The starting design is a 115-residue nanobody modelled against a bacterial acylphosphatase, where it sits across a helix and the neighbouring strands. Every structure here, like every gain, loss or neutral effect, is a computational estimate rather than a measurement.

Target sequence: MSRVTLHLVIHGRVQGVFFRESMRQQAVQLNIHGWTQNRDDGTVEAVIQGSAESVSKLLEWAQHGPPLAKVTRIDQDAASGDWLTFEIRPSSA

Starting design: QLQLVESGGGLVQAGGSMRLSCAASRNGVFIGEGWHRQAPGKQRELVAKIVFGEPEYADSVKGRFTISRDNTKNTVYLQMNSLKVEDTAVYYCAAETNLRGRTYWGQGTQVTVSS

The predicted pose of the binder on its target:
């Protein structure tokens, strides 16, 4: 399994705590591509694409998030697509 | 401590259907979750797994069994259709939290398929 693409929905106190920017910084370090955004229901949504090792490391980080976050659940599903960068998307629904 | 609890096993006639459930005792991020089975006198074998969200099946169950996950209930299901006598076994739920972590196992649930 050389390339993994995952869709994530991250629950908890995860908005207003620099979660998306922290995730972008992690993704850049791990050569992970995709995107992240805030959803109207208070969750953080993301697509992460990279090696199995890098994706596993990002998932380990995401369980805790940045210092002010309180992550309670991460929903994950297989996804597809091709991304060349990691971007923060606008919060609009 | 993480615990996996299987339910849904029992007796079913050949050609019938049954759904197994596996609930985790706490929320967590699992990179892999799946089902294994062990018939009397045989080694435990993989039946189905989801790894990074992608399902995979043993050849003997393809087209008959479906693995799925309900994220809101933190539960993994195995839907077993067109059951055969050779599907009789103890079915075990398994989960992995990272690539180098240990595998956590449930206690197993008996599935018996009668002719």
């Amino acid at each position: 399994m050389s390339r993994v693409t995952l869709h994530l929905v991250i629950h908890g106190r995860v908005q207003g705590v620099f979660f998306r920017e922290s995730m972008r910084q992690q993704a850049v370090q791990l050569n992970i591509h995709g995107w992240t955004q805030n959803r109207d229901d208070g969750t953080v949504e993301a697509v992460i694409q990279g090696s199995a090792e890098s994706v596993s490391k990002l998932l380990e980080w995401a369980q805790h998030g940045p210092p002010l976050a309180k992550v309670t659940r991460i929903d994950q599903d297989a996804a597809s697509g091709d991304w060349l960068t990691f971007e923060i998307r606008p919060s609009s629904a | 401590q993480l615990q996996l609890v299987e339910s849904g096993g029992g007796l079913v006639q050949a050609g019938g259907s049954m759904r197994l459930s596996c609930a985790a005792s706490r929320n967590g991020v699992f990179i892999g979750e799946g089902w294994h089975r062990q018939a009397p006198g045989k080694q435990r074998e993989l039946v189905a797994k989801i790894v990074f969200g992608e399902p995979e099946y043993a050849d003997s169950v393809k087209g008959r069994f479906t693995i799925s996950r309900d994220n809101t209930k933190n539960t993994v299901y195995l839907q077993m259709n067109s059951l055969k006598v050779e599907d009789t076994a103890v079915y075990y739920c398994a989960a992995e939290t990272n690539l180098r972590g240990r595998t956590y196992w449930g206690q197993g649930t008996q599935v018996t398929v009668s002719s």

Numbering runs sequentially along each chain, not by an antibody scheme. In the binder's CDR1, Asn27 hydrogen-bonds to the backbone of target Thr72, Val29 rests against target Leu59, Gln63 and Ile74, and the Phe30 backbone hydrogen-bonds to target Gln76. In CDR2, Phe52 occupies a largely hydrophobic pocket formed by target Val4, Leu6, Ala52, Val55, Ser56 and Leu59, while Glu54 meets target Ala78. Framework Asn71 touches target Asp75, and CDR3 Leu99 lies against target Ser56.

Q: What happens to affinity when Gly53→Lys is introduced into the binder?

A: Predicted affinity falls. This CDR2 glycine grazes target Leu6 and Ala78, and the mutant has no reliable pose. A long, charged side chain may fit poorly beside those nonpolar residues.

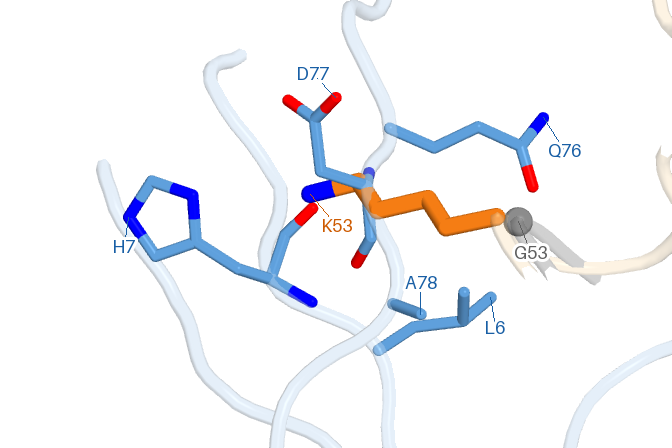
Gly53→Lys overlaid on the parent pose, with the old residue gray, the new one orange, and target Leu6, His7, Gln76, Asp77 and Ala78 blue. Here and below, any dashes link polar atoms that lie close in one sampled model; the discussion ignores those that don't recur across predictions.

Q: Is Ile31→Ser favourable or unfavourable for binding?

A: Unfavourable, by prediction. Ile31 in CDR1 only brushes target Ser56, yet the serine mutant cannot be placed confidently. The lost hydrophobic bulk may help support the loop.

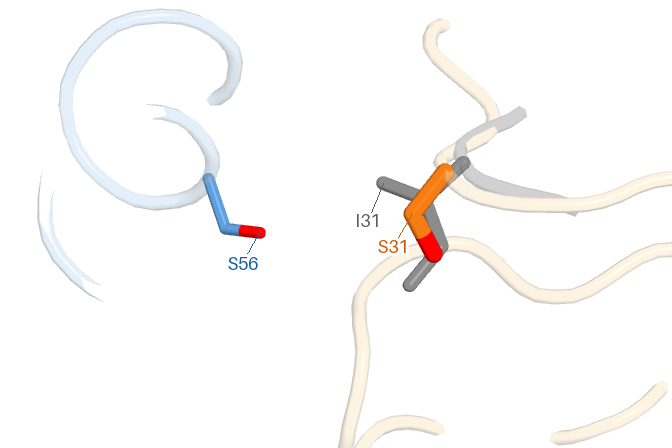
Ile31→Ser beside target Ser56.

Q: What does Ile31→Gln do to affinity?

A: It lowers predicted affinity. The light touch on target Ser56 again gives way to an uncertain pose. With both a small and a larger polar residue losing, nonpolar character or branching probably matters.

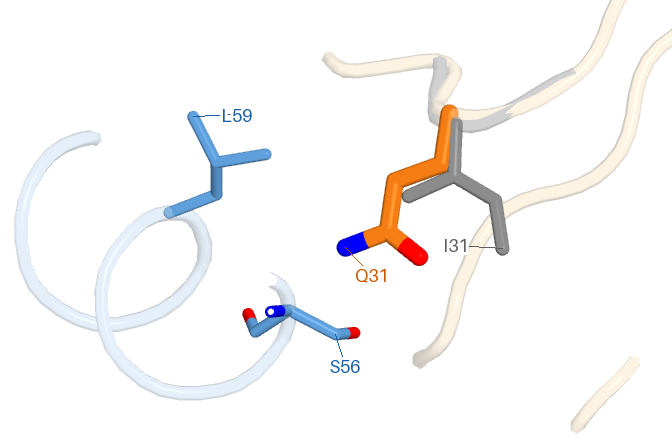
Ile31→Gln overlaid on the parent pose, with target Ser56 and Leu59.

Q: Does Phe52→Gln strengthen the binder's hold?

A: No, modelled binding gets weaker, and no dependable pose emerges. A polar amide is presumably a poor replacement for a ring nestled among the target's valines and leucines.

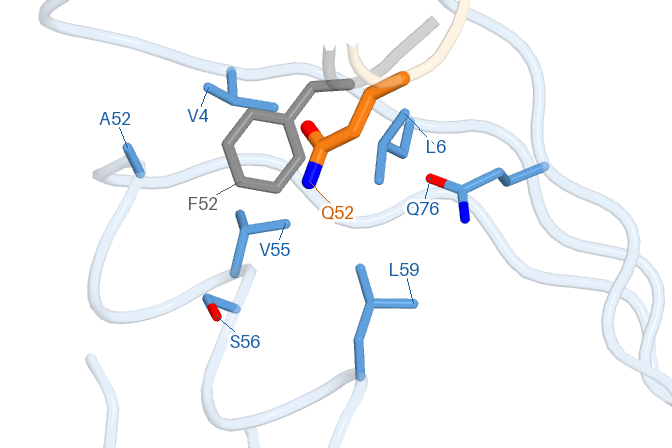
Phe52→Gln overlaid on the parent pose, with target residues including Val4, Leu6, Val55 and Leu59.

Q: How does Asn27→Tyr alter recognition of the target?

A: Predicted recognition improves. The hydrogen bond to the backbone of target Thr72 is traded for packing against target Arg73, whose long side chain plausibly suits an aromatic ring. This mutant replaces the starting design as the parent sequence.

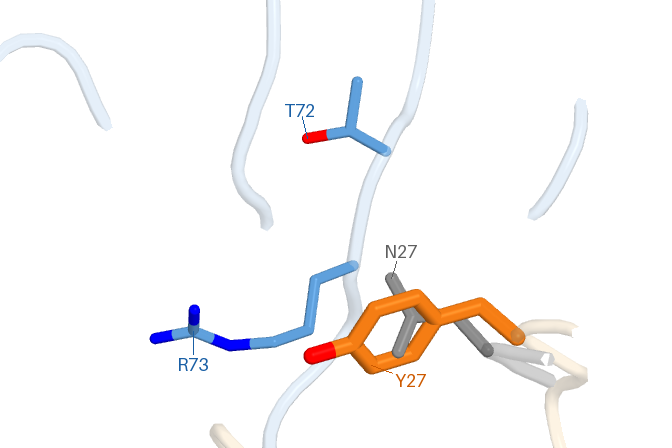
Asn27→Tyr beside target Thr72 and Arg73.

Q: What happens to affinity with Phe52→Tyr?

A: Predicted affinity falls sharply, and the pose becomes uncertain. Tyrosine adds only a hydroxyl, but the pocket around target Val4 and Leu6 may offer it neither room nor a hydrogen-bonding partner.

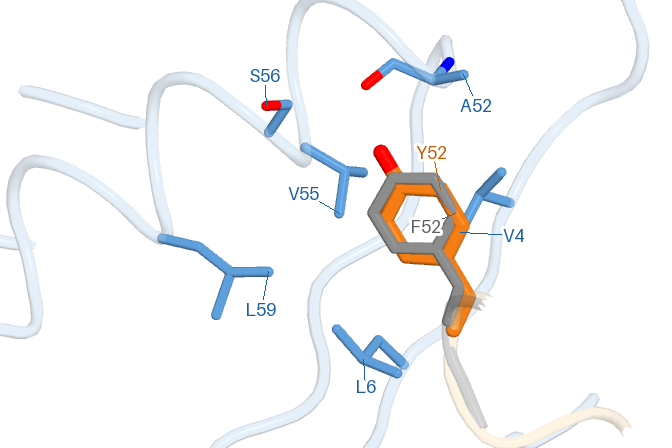
Phe52→Tyr overlaid on the parent pose, with target Val4, Leu6, Ala52, Val55, Ser56 and Leu59.

Q: Is Phe30→Tyr favourable or unfavourable?

A: Neither; it looks neutral in the model. Both residues hydrogen-bond to target Gln76 through their backbone, which an added hydroxyl need not disturb. The parent sequence keeps Phe30.

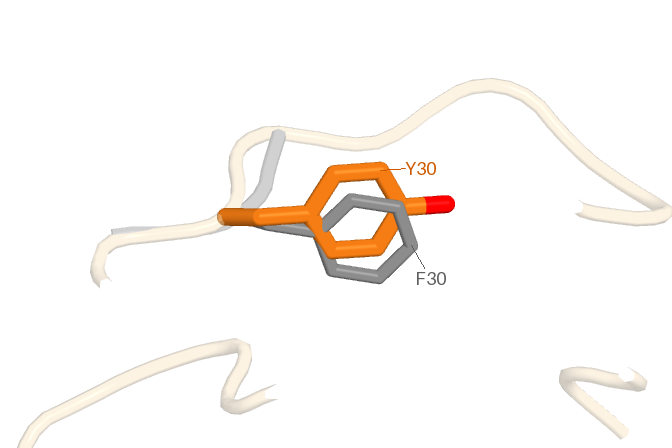
Phe30→Tyr, with no target residue close enough to draw.

Q: What does Asn98→Ala do to affinity?

A: It leaves predicted affinity about unchanged. Asn98 in CDR3 skims target Ser56 and Glu60, whereas alanine settles against target Leu59 and Glu60. Meanwhile, binder Leu99 leaves target Ala52, Glu53 and Ser56 for Glu60, so gains and losses may cancel. Asn98 stays.

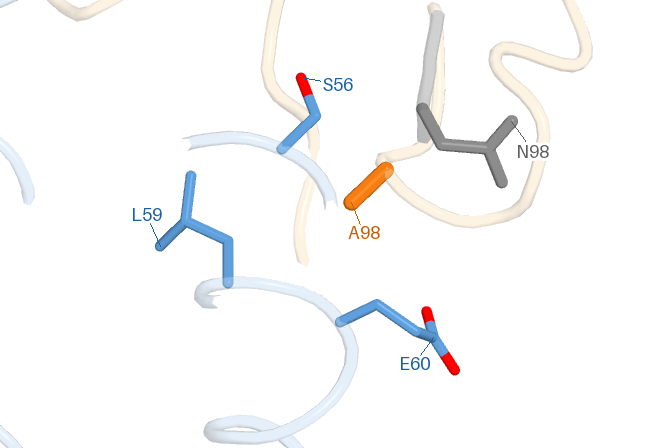
Asn98→Ala beside target Ser56, Leu59 and Glu60.

Q: Does Phe30→His strengthen the binder's hold?

A: No, predicted binding gets much weaker, with no trustworthy pose. The parent's backbone bond to target Gln76 does not explain this. Since tyrosine is tolerated, a larger, more hydrophobic ring than histidine's may keep CDR1 in shape.

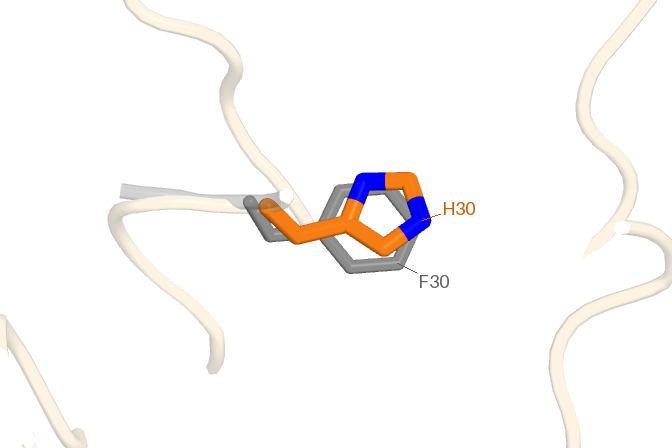
Phe30→His overlaid on the parent pose, with no target residue near enough to show.

Q: How do Val29→Ile and Gly53→Tyr together alter recognition?

A: Predicted recognition worsens greatly. In the parent sequence, Val29 lies against target Gln63 and Ile74, and Gly53 grazes target Leu6, Asp77 and Ala78. The mutant cannot be placed reliably. Added bulk could crowd either site, but neither substitution can be blamed alone.

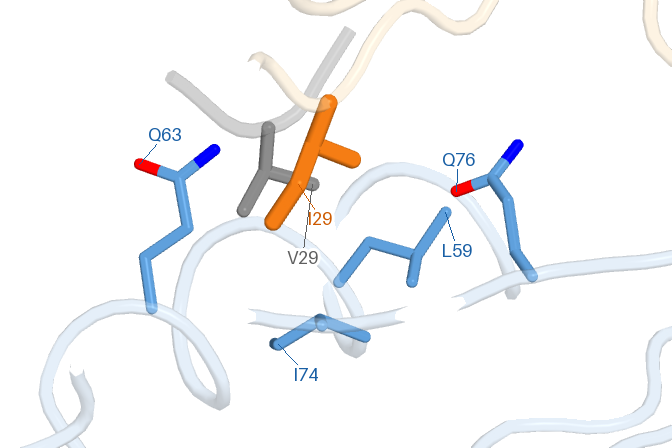
Val29→Ile in the double mutant, with target Leu59, Gln63, Ile74 and Gln76.

Q: What happens to affinity when Leu99→His is introduced?

A: Computed affinity falls steeply. Leucine covers Ala52, Glu53 and Ser56 on the target helix, while histidine yields no convincing pose. Its compact, polar ring may cover that surface poorly.

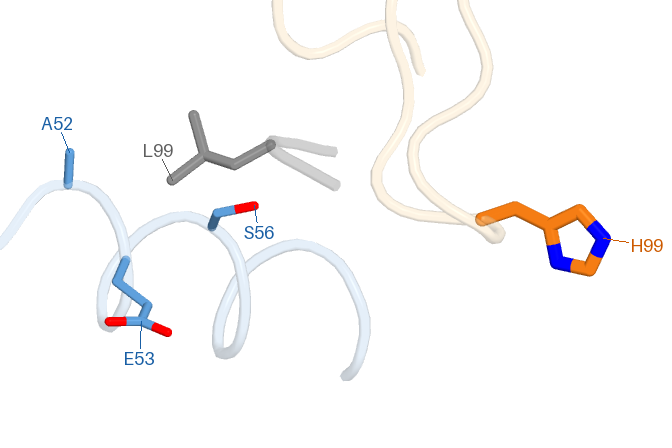
Leu99→His overlaid on the parent pose, with target Ala52, Glu53 and Ser56.

Q: Is Gly28→Ile favourable or unfavourable?

A: Favourable, in the prediction. This CDR1 glycine has no lasting target contact, and isoleucine only brushes target Gln63, but binder Val29 gains a backbone hydrogen bond to that glutamine. Replacing a flexible glycine may steady the loop. Ile28 joins the parent sequence.

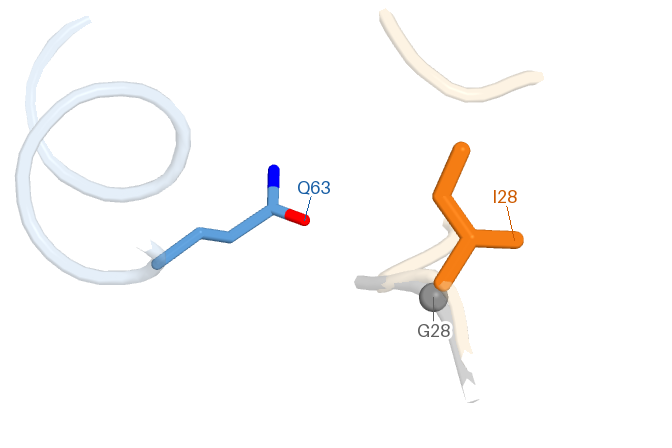
Gly28→Ile beside target Gln63.

Q: What does Leu99→Tyr do to affinity?

A: It raises predicted affinity. Tyrosine keeps the packing against target Ala52 and Glu53, and its backbone now hydrogen-bonds to target Ser56. Its ring, larger than histidine's, may cover the helix better. Tyr99 is carried forward.

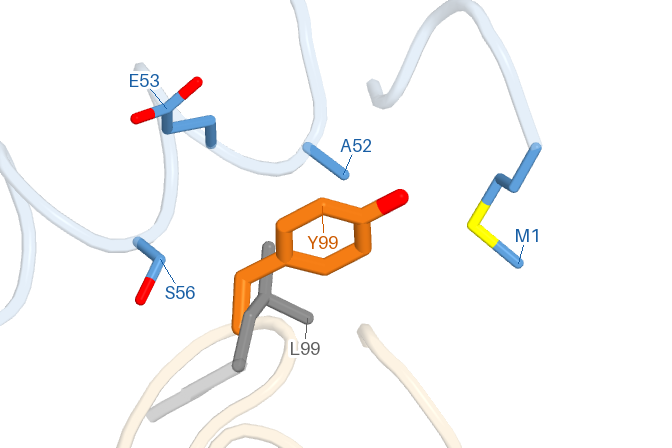
Leu99→Tyr with target Met1, Ala52, Glu53 and Ser56.

Q: Does Phe52→Trp strengthen the binder's hold?

A: No, modelled binding gets far weaker. Tryptophan retains the parent's contacts with target Val4, Leu6, Ala52 and Val55 and adds Ser56, while binder Asn71 gains a hydrogen bond to target Asp75. These contacts do not explain the loss, though the bigger ring may strain the fit.

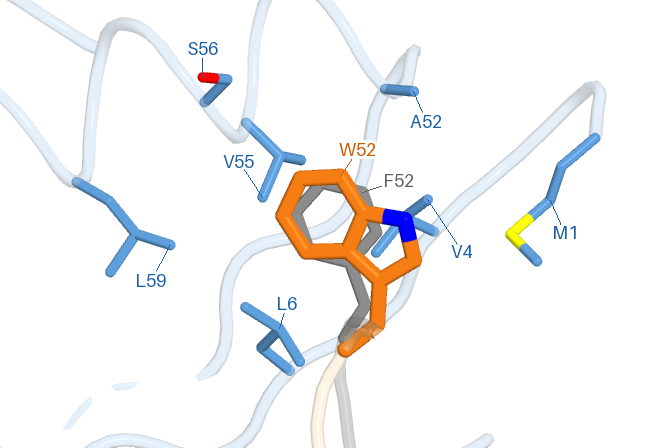
Phe52→Trp with target residues including Val4, Leu6, Ala52, Val55 and Ser56.

Q: How do Glu54→Arg and Glu56→Ile together alter recognition?

A: Predicted recognition improves. In CDR2, position 54 still meets target Ala78, and position 56 still has no steady target contact. Elsewhere, binder Ile31 gains packing against target Ser56, and binder Phe52 against target Leu59. A less negative loop may suit the acidic target strand bearing Asp75 and Asp77, although the two effects cannot be separated. Both substitutions enter the parent sequence.

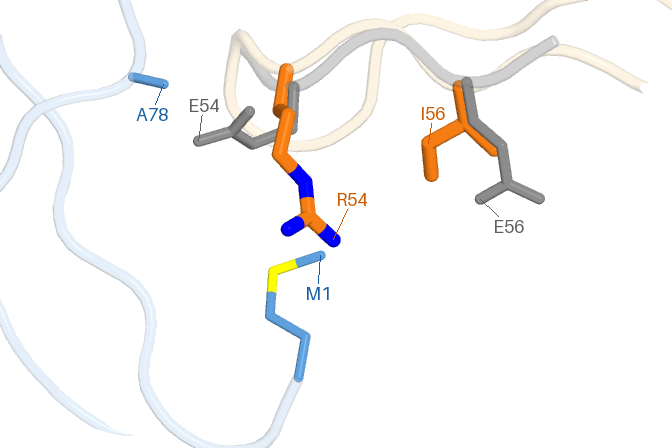
Glu54→Arg and Glu56→Ile with target Met1 and Ala78.

Q: What happens to affinity with Tyr99→Ile?

A: Predicted affinity falls. Isoleucine keeps contact with target Ala52 but loses the packing against Glu53 and the bond to Ser56. Binder Asn98 also loses a hydrogen bond that it makes to target Glu60 in the parent. A new salt bridge from binder Arg100 to target Glu53 apparently fails to compensate.

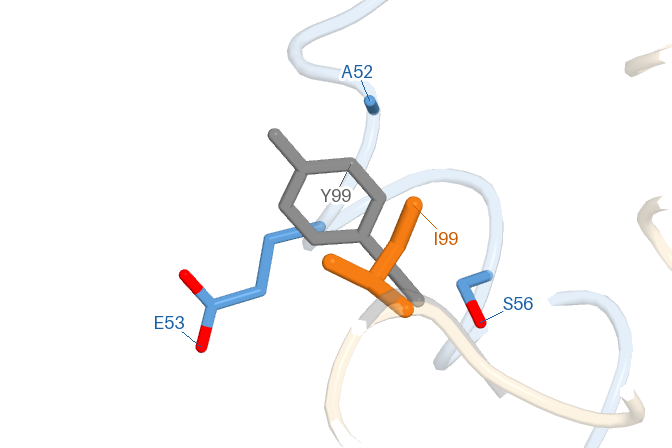
Tyr99→Ile beside target Ala52, Glu53 and Ser56.

Q: Is Phe52→Asp favourable or unfavourable?

A: Strongly unfavourable, by prediction. Phenylalanine fills the target's hydrophobic pocket, whereas aspartate leaves the pose unresolved. Burying a short, charged side chain there would probably cost both packing and hydration.

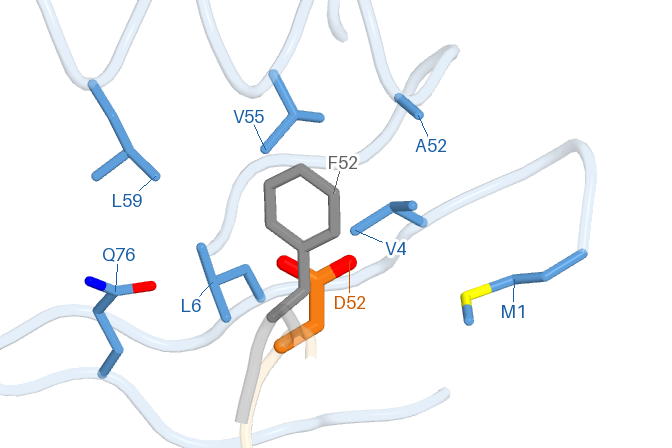
Phe52→Asp overlaid on the parent pose, with target residues including Val4, Leu6, Val55 and Leu59.

Q: What do Asn98→Ala and Tyr99→Ile together do to affinity?

A: They lower predicted affinity. Both new residues lean on target Glu60, but asparagine's hydrogen bond to it disappears, as do tyrosine's contacts with target Ala52, Glu53 and Ser56. Binder Ile31 and Phe52 also leave target Ser56, while binder Val29 gains target Leu59. Tyr99→Ile already loses alone, and the alanine does not rescue it, so the parent sequence stands.

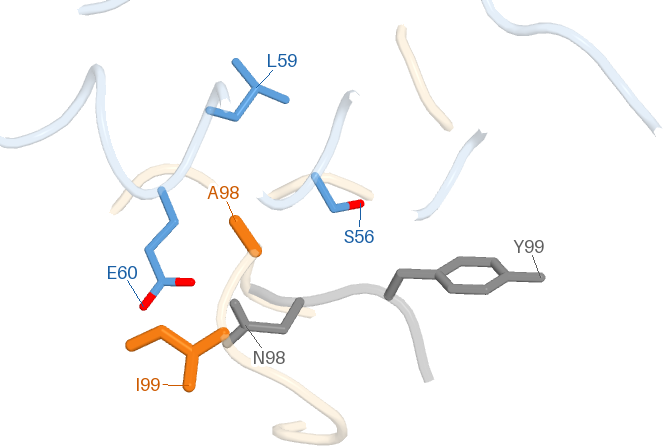
Asn98→Ala and Tyr99→Ile, with the parent overlaid on the mutant's pose beside target Ser56, Leu59 and Glu60.

The best design overall combines Asn27→Tyr, Gly28→Ile, Glu54→Arg, Glu56→Ile and Leu99→Tyr. It is predicted to bind far better than the start, and its interface is modelled with confidence.

Final design: QLQLVESGGGLVQAGGSMRLSCAASRYIVFIGEGWHRQAPGKQRELVAKIVFGRPIYADSVKGRFTISRDNTKNTVYLQMNSLKVEDTAVYYCAAETNYRGRTYWGQGTQVTVSS

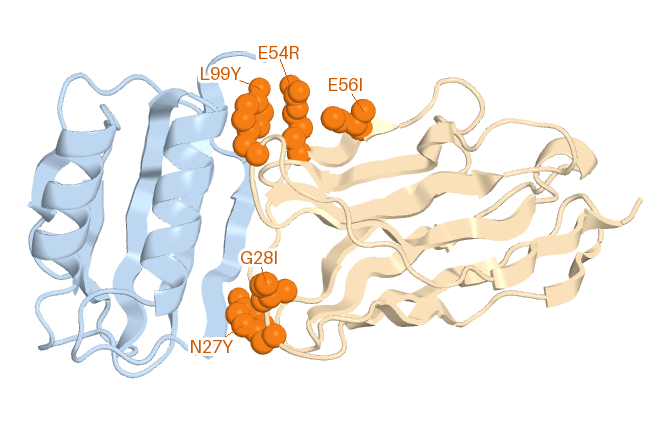
The final complex, with the target pale blue, the binder pale orange and the side chains that differ from the start as orange spheres.

For this target, the predictions favour phenylalanine at binder position 52, in the hydrophobic pocket between helix and strands. They favour tyrosine at 99 along the target helix and at 27 against target Arg73. CDR1 supplies backbone hydrogen bonds to target Gln63 and Gln76, and fares well with isoleucine at 28 and 31, valine at 29, and phenylalanine or tyrosine at 30. In CDR2, Arg54 and Ile56 are preferred as a pair over two glutamates. Binder Asn71 and Asn98 add hydrogen bonds to target Asp75 and Glu60, though neither is shown to be essential.

The predictions argue against polar, charged or larger replacements at binder position 52, polar residues at 31, histidine at 30 or 99, and isoleucine at 99. Glycine remains the safest choice at 53, where bulky side chains appear unwelcome.